The target is a four helix bundle protein from an Acidobacteriota bacterium, and the binder is an antibody Fv. All structures and outcomes here are computed, and none comes from an assay.

Target sequence: MTHERRITDFKDLEVWRAARVLRSEMYRVAGSLPDFEKFGLASQLRRAATSVTPNIAEGFGRFGYQENIQFCRQARGSIFELRDHLTTCVDQGYLELSEAKRLDSMAQRVAQILNGYLRSTLKLKMQKES

Starting design: VH: EVQLVQSGAEVKKPGESLNISCKASGYTFTNYFIAWVRQLPGKGLEWMGIIYTGKSDTRYSPSFQGQVTISADKSISTAYLQWRSLKASDSAVYYCARREKKYFIYDLWGRGTLVTVSS VL: QSVLTQPPSVSGAPGQRVTISCAGSSSNVGGRSDFYWYQQLPGTAPKLLIYGNDERPSGVPDRFSGSKSGTSASLAITGLQAEDEADYYCQSTDSSVGNIAVFGTGTKVTVL

Predicted structure:
Amino acid sequence: MTHERRITDFKDLEVWRAARVLRSEMYRVAGSLPDFEKFGLASQLRRAATSVTPNIAEGFGRFGYQENIQFCRQARGSIFELRDHLTTCVDQGYLELSEAKRLDSMAQRVAQILNGYLRSTLKLKMQKES
Amino acid sequence: EVQLVQSGAEVKKPGESLNISCKASGYTFTNYFIAWVRQLPGKGLEWMGIIYTGKSDTRYSPSFQGQVTISADKSISTAYLQWRSLKASDSAVYYCARREKKYFIYDLWGRGTLVTVSS
Amino acid sequence: QSVLTQPPSVSGAPGQRVTISCAGSSSNVGGRSDFYWYQQLPGTAPKLLIYGNDERPSGVPDRFSGSKSGTSASLAITGLQAEDEADYYCQSTDSSVGNIAVFGTGTKVTVL
Repeated sequence: MTHERRITDFKDLEVWRAARVLRSEMYRVAGSLPDFEKFGLASQLRRAATSVTPNIAEGFGRFGYQENIQFCRQARGSIFELRDHLTTCVDQGYLELSEAKRLDSMAQRVAQILNGYLRSTLKLKMQKES
Repeated sequence: EVQLVQSGAEVKKPGESLNISCKASGYTFTNYFIAWVRQLPGKGLEWMGIIYTGKSDTRYSPSFQGQVTISADKSISTAYLQWRSLKASDSAVYYCARREKKYFIYDLWGRGTLVTVSS
Repeated sequence: QSVLTQPPSVSGAPGQRVTISCAGSSSNVGGRSDFYWYQQLPGTAPKLLIYGNDERPSGVPDRFSGSKSGTSASLAITGLQAEDEADYYCQSTDSSVGNIAVFGTGTKVTVL
């Protein structure tokens, strides 16, 4: 007899696990930038990267579906900010175009998973309220 | 003409200082970066470091950190490689090469500067 | 120390095909970056031969081709000619130490 894995913590969420990997990659990119960017682009990369996962986790911990949706939307905004910063990394010559494309695809994949989580949460909210 | 012109061959003694140069012409200096590459006699290429010419910031290979200084003068489109105190083990050919920003391509190389350090 | 390993030498007769391997030691050396190839004729500076894993600059014959697989790359020379006798270096990036460049150990191609 087999049992399906259950979501019992935010760490069980596929979106959180994918966002964690993205965060690690963005920290690696930030650490690879020249000292000129220490308080500029590198700082902004780390800030946006560390905004994705805690918004997902905080949304999971909220009592209401609407609050969860709002935190997930904030997480999505931070994913798109990271995608913009990658374009700056290429334009400034800090990051190879092929690597930036790979990282952009990773960020887009996280956003796709997040959009699915949002749709499921919205569906549950509408079912509960009907 | 698009080129990198390096300073001439050097014969030095251990303990002496040295500054070799790489002058860019035919393109906008600050649109590309300049790296230095060492080639020991009969050996392969070793990347030493790079200068981000528009910002004058540098990055070194761990093997060369603290061993040499890379710099640039934007007003004369010139990059430099400097030693405070040469060793016999510094005898090599030193190339400068420009790097494109986007593809990390070293598409233009100087002819090399032969440095000989002997007692 | 980050290393891109190449065979020390390969050889072939005129008209033959030779291949040169370039192996990265980890995902941080070659795994996250493109591979580049340089030809160094005796007594001259290196010259770009392949960029972006498989692209040729203008003026490079199509008998030179490159490929990447994971952390490794390969250069193939078909229709080997006497003027191809040179040293060949792959190059990629070490992303663990700030995206610095790493050259391969070099391969001498001998035309028999």

Numbering runs sequentially along each chain. Binder residues are marked HC (heavy chain) or LC (light chain), and all others belong to the target.

The starting design sits across two target loops. In CDR-H2, HC Tyr52, Lys55, Asp57 and Arg59 meet the stretch from Ser32 to Phe36. CDR-H3 follows Val90 to Leu97, with HC Phe104 against Leu95 and Glu96. In CDR-L1, LC Asp34 and Tyr36 hydrogen-bond to Glu96, while LC Arg32 forms a salt bridge with Glu25 on a helix. Each step is compared with the parent sequence, the best design so far.

## Step 1

HC p.Tyr52Phe, LC p.Ser95Leu and LC p.Asn99Asp leave the predicted hold on the target looser than the parent's. HC Tyr52, which rests on Pro34, loses its hydroxyl, and the two CDR-L3 positions only graze the target in the parent. The variant has no reliable placement, so the cause stays open.

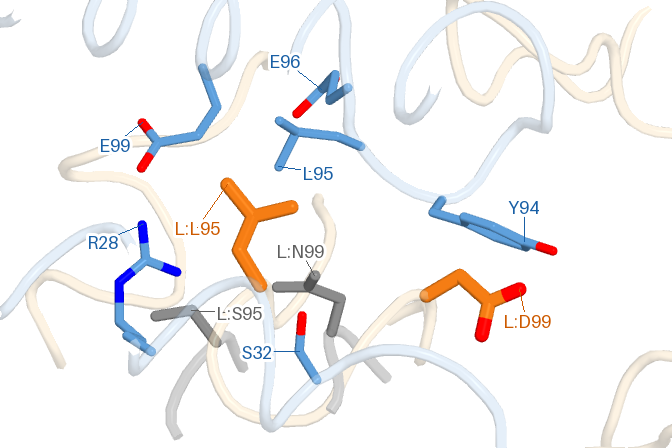
LC p.Asn99Asp and p.Ser95Leu near target Arg28, Ser32 and Tyr94, with old side chains gray, new ones orange and target residues blue. Only one of the repeated predictions is pictured each time, with dashes for its possible hydrogen bonds; the text goes by what most predictions agree on, which may be fewer bonds.

## Step 2

Once HC p.Arg99Asp, HC p.Phe104Tyr and LC p.Asp34Tyr are made, the binder is expected to grip far more loosely. No convincing complex forms. Reversing the charge of HC Arg99 removes a donor to the Gly93 backbone, and the two tyrosines may crowd Glu96.

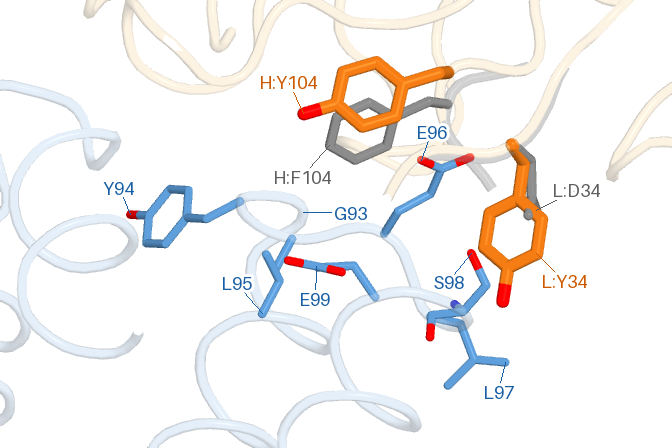
LC p.Asp34Tyr and HC p.Phe104Tyr laid onto the parent's pose, by target Gly93 to Glu99.

## Step 3

Under HC p.Lys55Asp and LC p.Asn99Met, predicted affinity goes down. HC Lys55 lies against Phe36 and Tyr94 and bonds to Gln92, whereas the shorter, acidic aspartate keeps no lasting contact. HC Phe33 and Tyr52 also lose their packing, and LC Met99 only brushes the surface. Lost reach in CDR-H2 plausibly contributes.

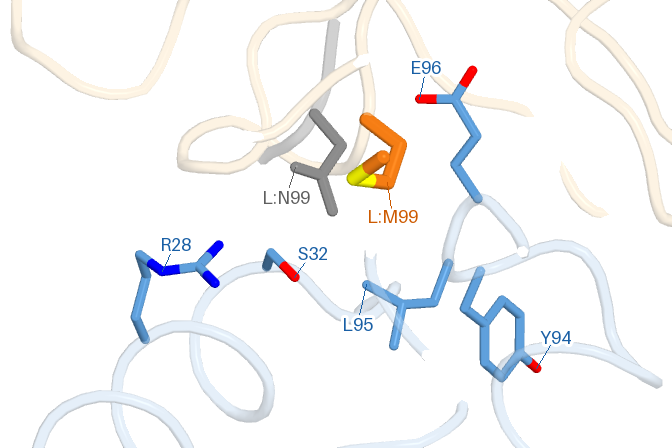
LC p.Asn99Met near target Tyr94, Leu95 and Glu96.

## Step 4

Carrying HC p.Tyr52Lys, LC p.Arg32Ser and LC p.Ser33Met, the binder is severely impaired in modelled binding. Its position becomes uncertain. Lysine offers Pro34 no ring, serine cannot form the Glu25 salt bridge, and methionine adds bulk near Glu96, so any of them could matter.

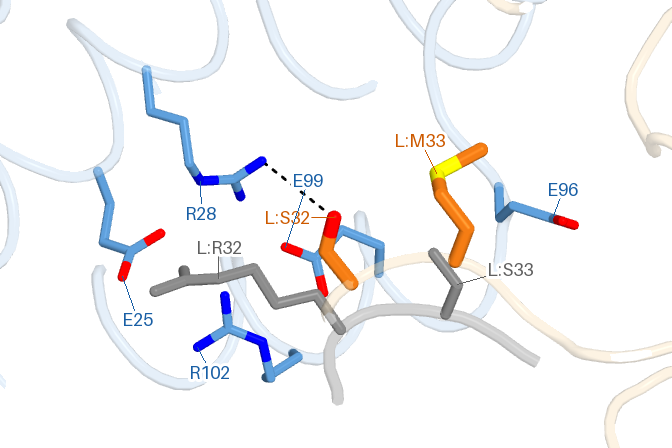
LC p.Arg32Ser and p.Ser33Met near target Glu25, Arg28 and Glu96.

## Step 5

If LC p.Asp34Gly, p.Ser95Tyr and p.Gly98Phe are made, binding is predicted to be poorer. LC Tyr95 gains packing and a hydrogen bond at Glu96, while LC Phe98 merely skims Ser32. LC Gly34 keeps a backbone bond to Ser98 but gives up the aspartate's contacts with Glu96. The new contacts and the relief from like charges apparently fail to compensate.

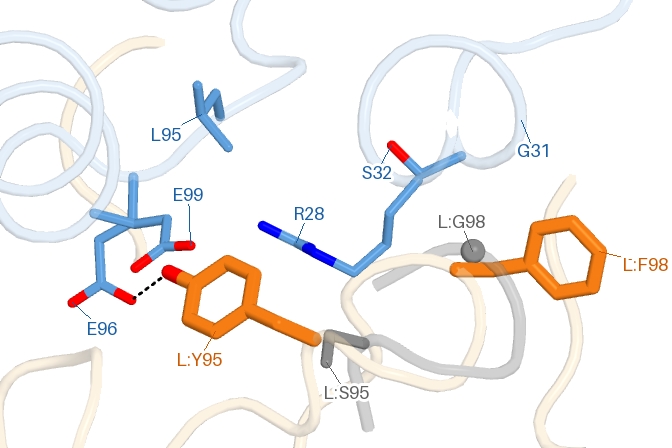
LC p.Ser95Tyr and p.Gly98Phe by target Arg28, Ser32 and Glu96.

## Step 6

The HC p.Asp57Ala and p.Lys102Arg changes boost predicted affinity. HC Ala57 trades the aspartate's bonds to the Asp35 and Phe36 backbone for packing on Phe36. HC Arg102 keeps the lysine's contact with Val90 and main-chain bond to Leu97. Removing an acid near Asp35 and Glu37 may help, though neither change is tested alone. This becomes the parent sequence.

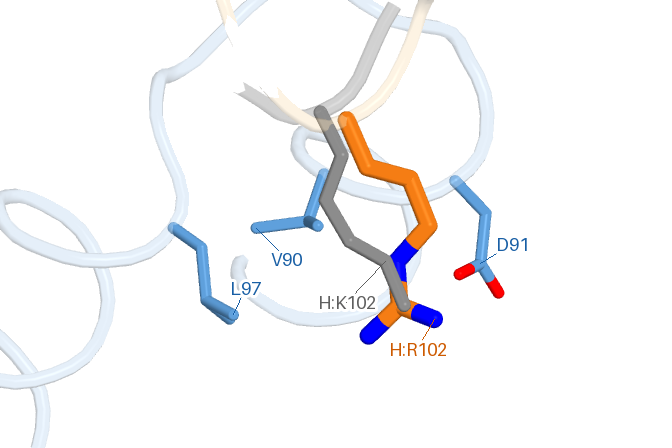
HC p.Lys102Arg beside target Val90, Asp91 and Leu97.

## Step 7

HC p.Arg102Lys, HC p.Phe104Asn and LC p.Asp34Ser leave the computed hold much looser. HC Lys102 matches the arginine's contacts. HC Asn104 and LC Ser34 make backbone bonds with Glu96, but the ring's packing on Leu95 and Glu96 disappears, as do the bonds from LC Asp34 to Ser98 and LC Ser33 to Glu96. Thinner coverage of this loop is a likely cause.

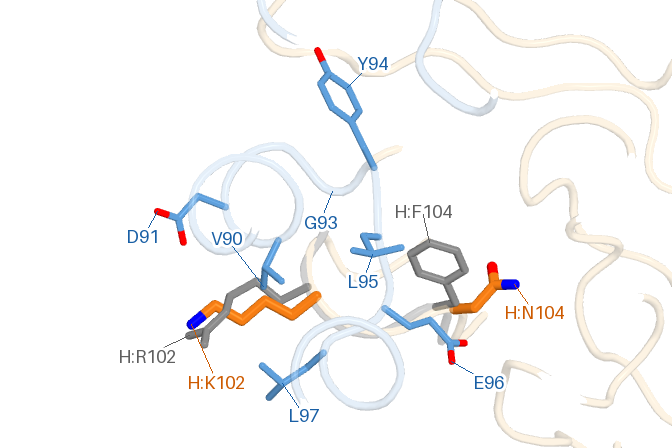
HC p.Arg102Lys and p.Phe104Asn along target Val90 to Leu97.

## Step 8

With HC p.Lys101Pro and LC p.Tyr36Gln, the binder is expected to grip more loosely than the parent. HC position 101 touches the target only lightly either way, but LC Gln36 loses the tyrosine's hydrogen bond to Glu96. That loss, or proline constraining CDR-H3, may outweigh new contacts with Tyr94 and Ser32 elsewhere.

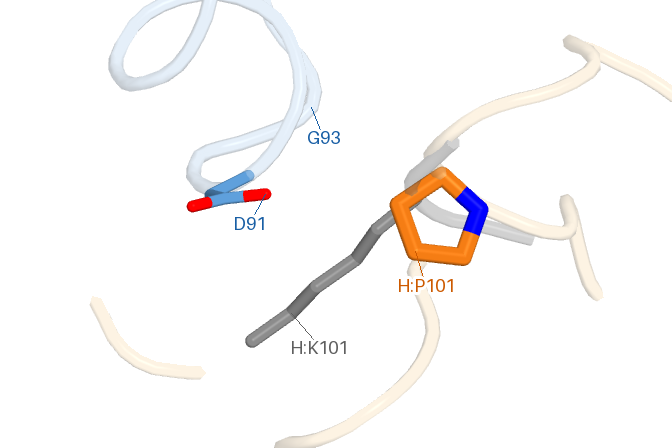
HC p.Lys101Pro near target Asp91 and Gly93.

## Step 9

Under HC p.Arg59Tyr and p.Phe104Pro, predicted affinity drops sharply. The Fv finds no dependable pose. The changes remove both the arginine bonded to the Ser32 and Leu33 backbone and the ring on Leu95 and Glu96, which probably disturbs both loops at once.

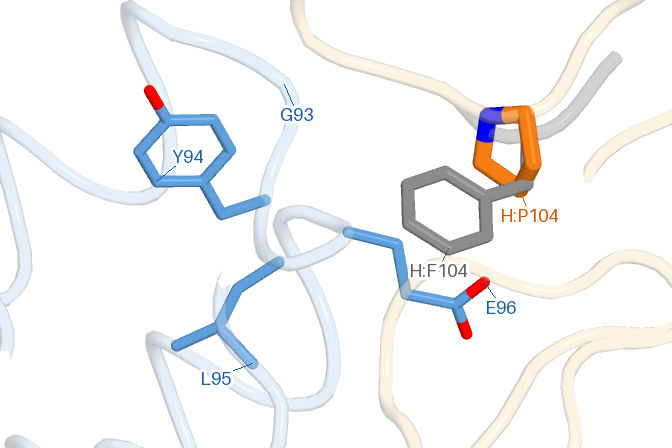
HC p.Phe104Pro by target Gly93 to Glu96.

## Step 10

Carrying HC p.Tyr52Met, HC p.Phe104Leu and LC p.Gly98Lys, the binder is greatly impaired in predicted binding. Again it cannot be placed with confidence. Methionine and leucine are hydrophobic but lack the flat faces that meet Pro34 and Leu95, so shape may matter. The lysine added near Ser32 could also contribute.

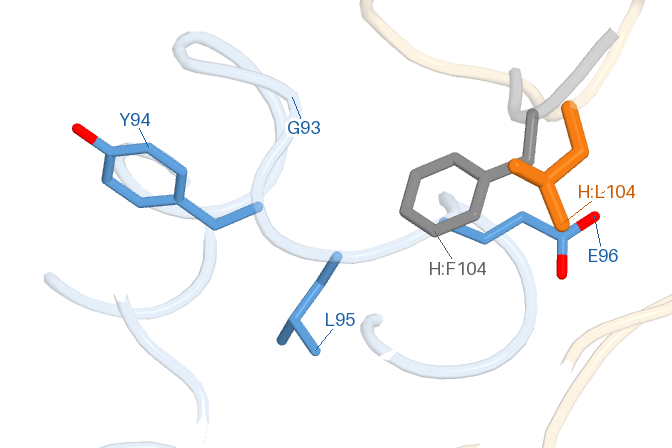
HC p.Phe104Leu by target Tyr94, Leu95 and Glu96.

## Step 11

If HC p.Lys55Met, HC p.Ala57Thr and LC p.Ser33Asn are made, binding is predicted to be comparable. HC Met55 and Thr57 stay on Phe36 and add Tyr94 and Pro34, respectively, while LC Asn33 preserves the serine's bond to Glu96. A long neutral side chain seems acceptable at HC position 55. The parent sequence stays.

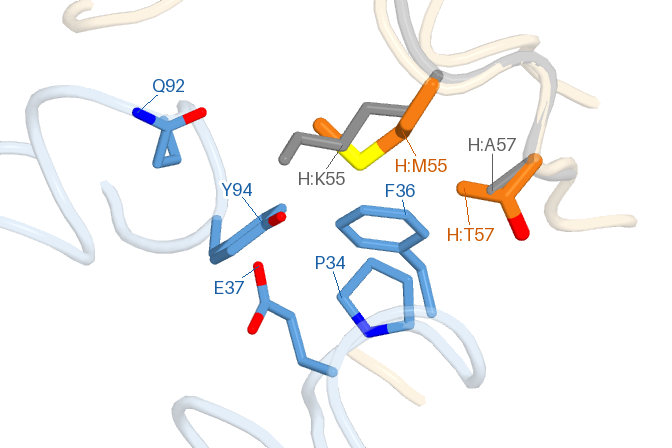
HC p.Lys55Met and p.Ala57Thr by target Pro34, Phe36 and Tyr94.

## Step 12

The HC p.Gly54Asp, p.Ala57Arg and p.Tyr106Phe changes raise computed affinity. Only HC Arg57 steadily touches the target, lying on Phe36 as the alanine does, and its charge may suit the nearby acids. HC Tyr52 now reaches Phe36, HC Lys55 bonds to the Gln92 backbone, and LC Asn99 bonds to Ser32. All three changes enter the parent sequence.

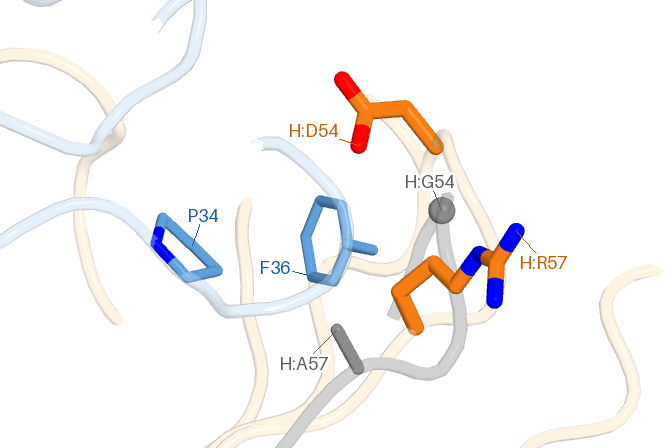
HC p.Ala57Arg and p.Gly54Asp near target Pro34 and Phe36.

## Step 13

HC p.Arg57Ala and p.Lys101Arg leave the predicted hold looser. HC Ala57 still meets Phe36, and HC Arg101 turns a glancing contact into a bond to the Asp91 backbone, so the contacts do not explain the decline. It fits a preference for HC Arg57 without isolating it.

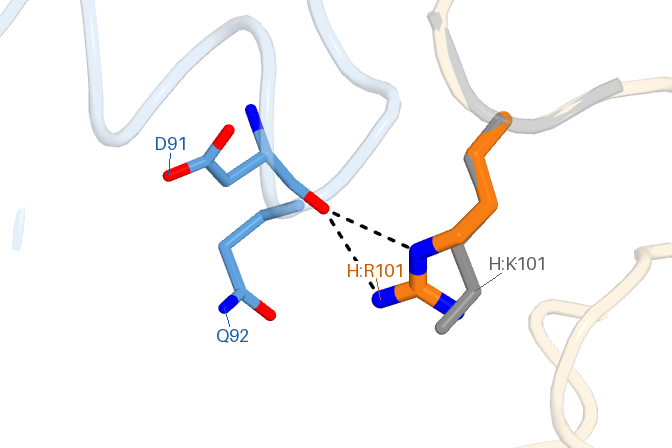
HC p.Lys101Arg beside target Asp91 and Gln92.

## Step 14

Once HC p.Phe104Ser, LC p.Arg32Ile and LC p.Tyr36Phe are made, the modelled grip is far weaker. HC Ser104 bonds to Glu96 but cannot cover Gly93 to Glu96 as the ring does. LC Ile32 exchanges the Glu25 salt bridge for packing on Glu99 and Arg102, and LC Phe36 lacks the hydroxyl for Glu96. HC Arg102 gains a salt bridge with Asp91 but loses its Leu97 bond, suggesting that CDR-H3 shifts.

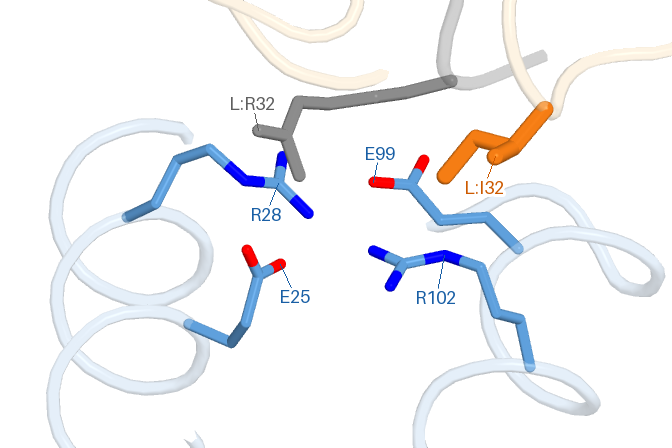
LC p.Arg32Ile among target Glu25, Arg28, Glu99 and Arg102.

## Step 15

Under HC p.Phe104Leu, LC p.Arg32Lys and LC p.Ser95Gly, predicted affinity falls. HC Leu104 only grazes Glu96, and LC Lys32 misses Glu25 while staying near the positive Arg28 and Arg102. LC position 95 remains peripheral. A new salt bridge from HC Arg102 to Asp91 apparently cannot offset the losses.

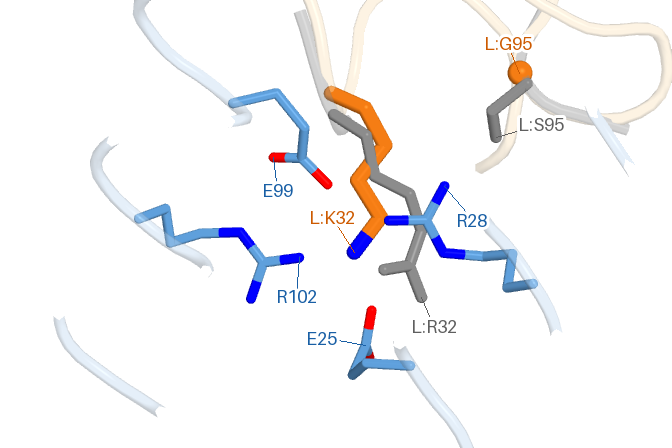
LC p.Arg32Lys and p.Ser95Gly near target Glu25 and Arg28.

## Step 16

Carrying HC p.Ile105Ser and LC p.Val97Gly, the binder is improved in predicted binding. Neither position holds a steady target contact before or after, and HC Lys55 loses its bond to the Gln92 backbone. The contacts offer no explanation, though an effect on CDR shape is possible. This becomes the parent sequence.

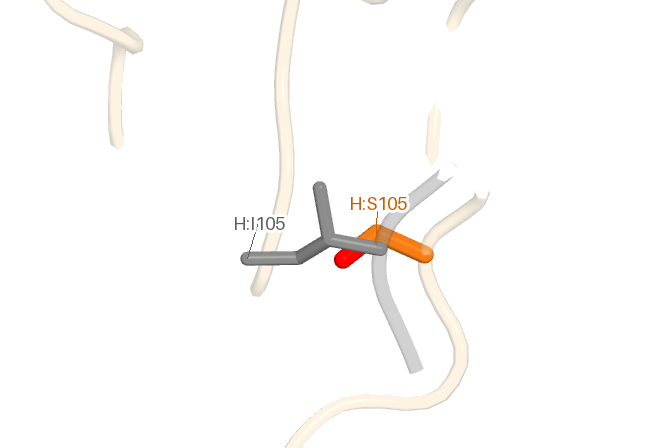
HC p.Ile105Ser, with no target residue close enough to be drawn.

## Step 17

If HC p.Arg59Lys and LC p.Arg32Lys are made, binding is expected to be about the same. HC Lys59 gives up the arginine's contacts from Ser32 to Pro34, while LC Lys32 this time keeps the Glu25 salt bridge. The HC Arg59 bonds therefore look dispensable here. The parent sequence stays.

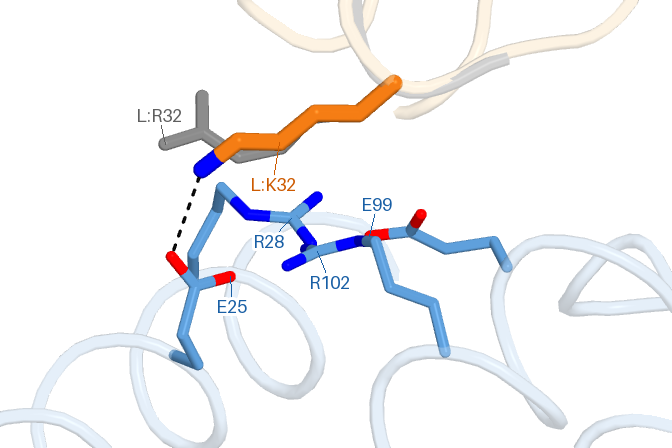
LC p.Arg32Lys near target Glu25, Arg28 and Glu99.

## Final design

The best design comes from step 16. It carries HC p.Gly54Asp, p.Asp57Arg, p.Lys102Arg, p.Ile105Ser and p.Tyr106Phe, plus LC p.Val97Gly. It is predicted to bind far better than the start, with a confidently modelled interface.

Final sequence: VH: EVQLVQSGAEVKKPGESLNISCKASGYTFTNYFIAWVRQLPGKGLEWMGIIYTDKSRTRYSPSFQGQVTISADKSISTAYLQWRSLKASDSAVYYCARREKRYFSFDLWGRGTLVTVSS VL: QSVLTQPPSVSGAPGQRVTISCAGSSSNVGGRSDFYWYQQLPGTAPKLLIYGNDERPSGVPDRFSGSKSGTSASLAITGLQAEDEADYYCQSTDSSGGNIAVFGTGTKVTVL

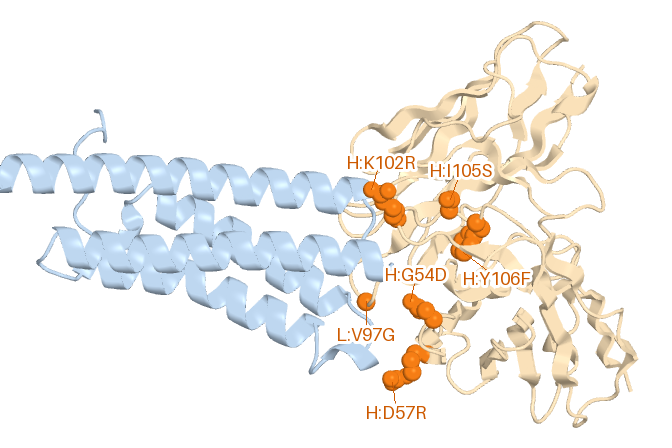
The final complex, with the target pale blue, the binder pale orange and side chains differing from the start as orange spheres.

## What the target wants

Because changes always come in groups, these preferences are inferences. Along Val90 to Leu97, the predictions favor the flat ring of HC Phe104 over Gly93 to Glu96, flanked by HC Arg99 bonding to Gly93 and HC Arg102 pairing its main chain with Leu97. They also favor the hydroxyl of LC Tyr36 for Glu96, and LC Asp34 for Glu96 and Ser98 despite its negative charge.

Around Pro34 and Phe36, they favor HC Tyr52, a long lysine or methionine at HC position 55, and arginine at HC position 57. Glu25 appears to want a positive partner at LC position 32, where lysine can serve if it keeps the salt bridge.

The predictions argue against acids at HC positions 55 and 57, and against replacing HC Tyr52, HC Phe104, LC Asp34 or LC Tyr36, since every variant that replaces one fares worse. A new hydrogen bond or salt bridge does not appear to repay lost aromatic packing.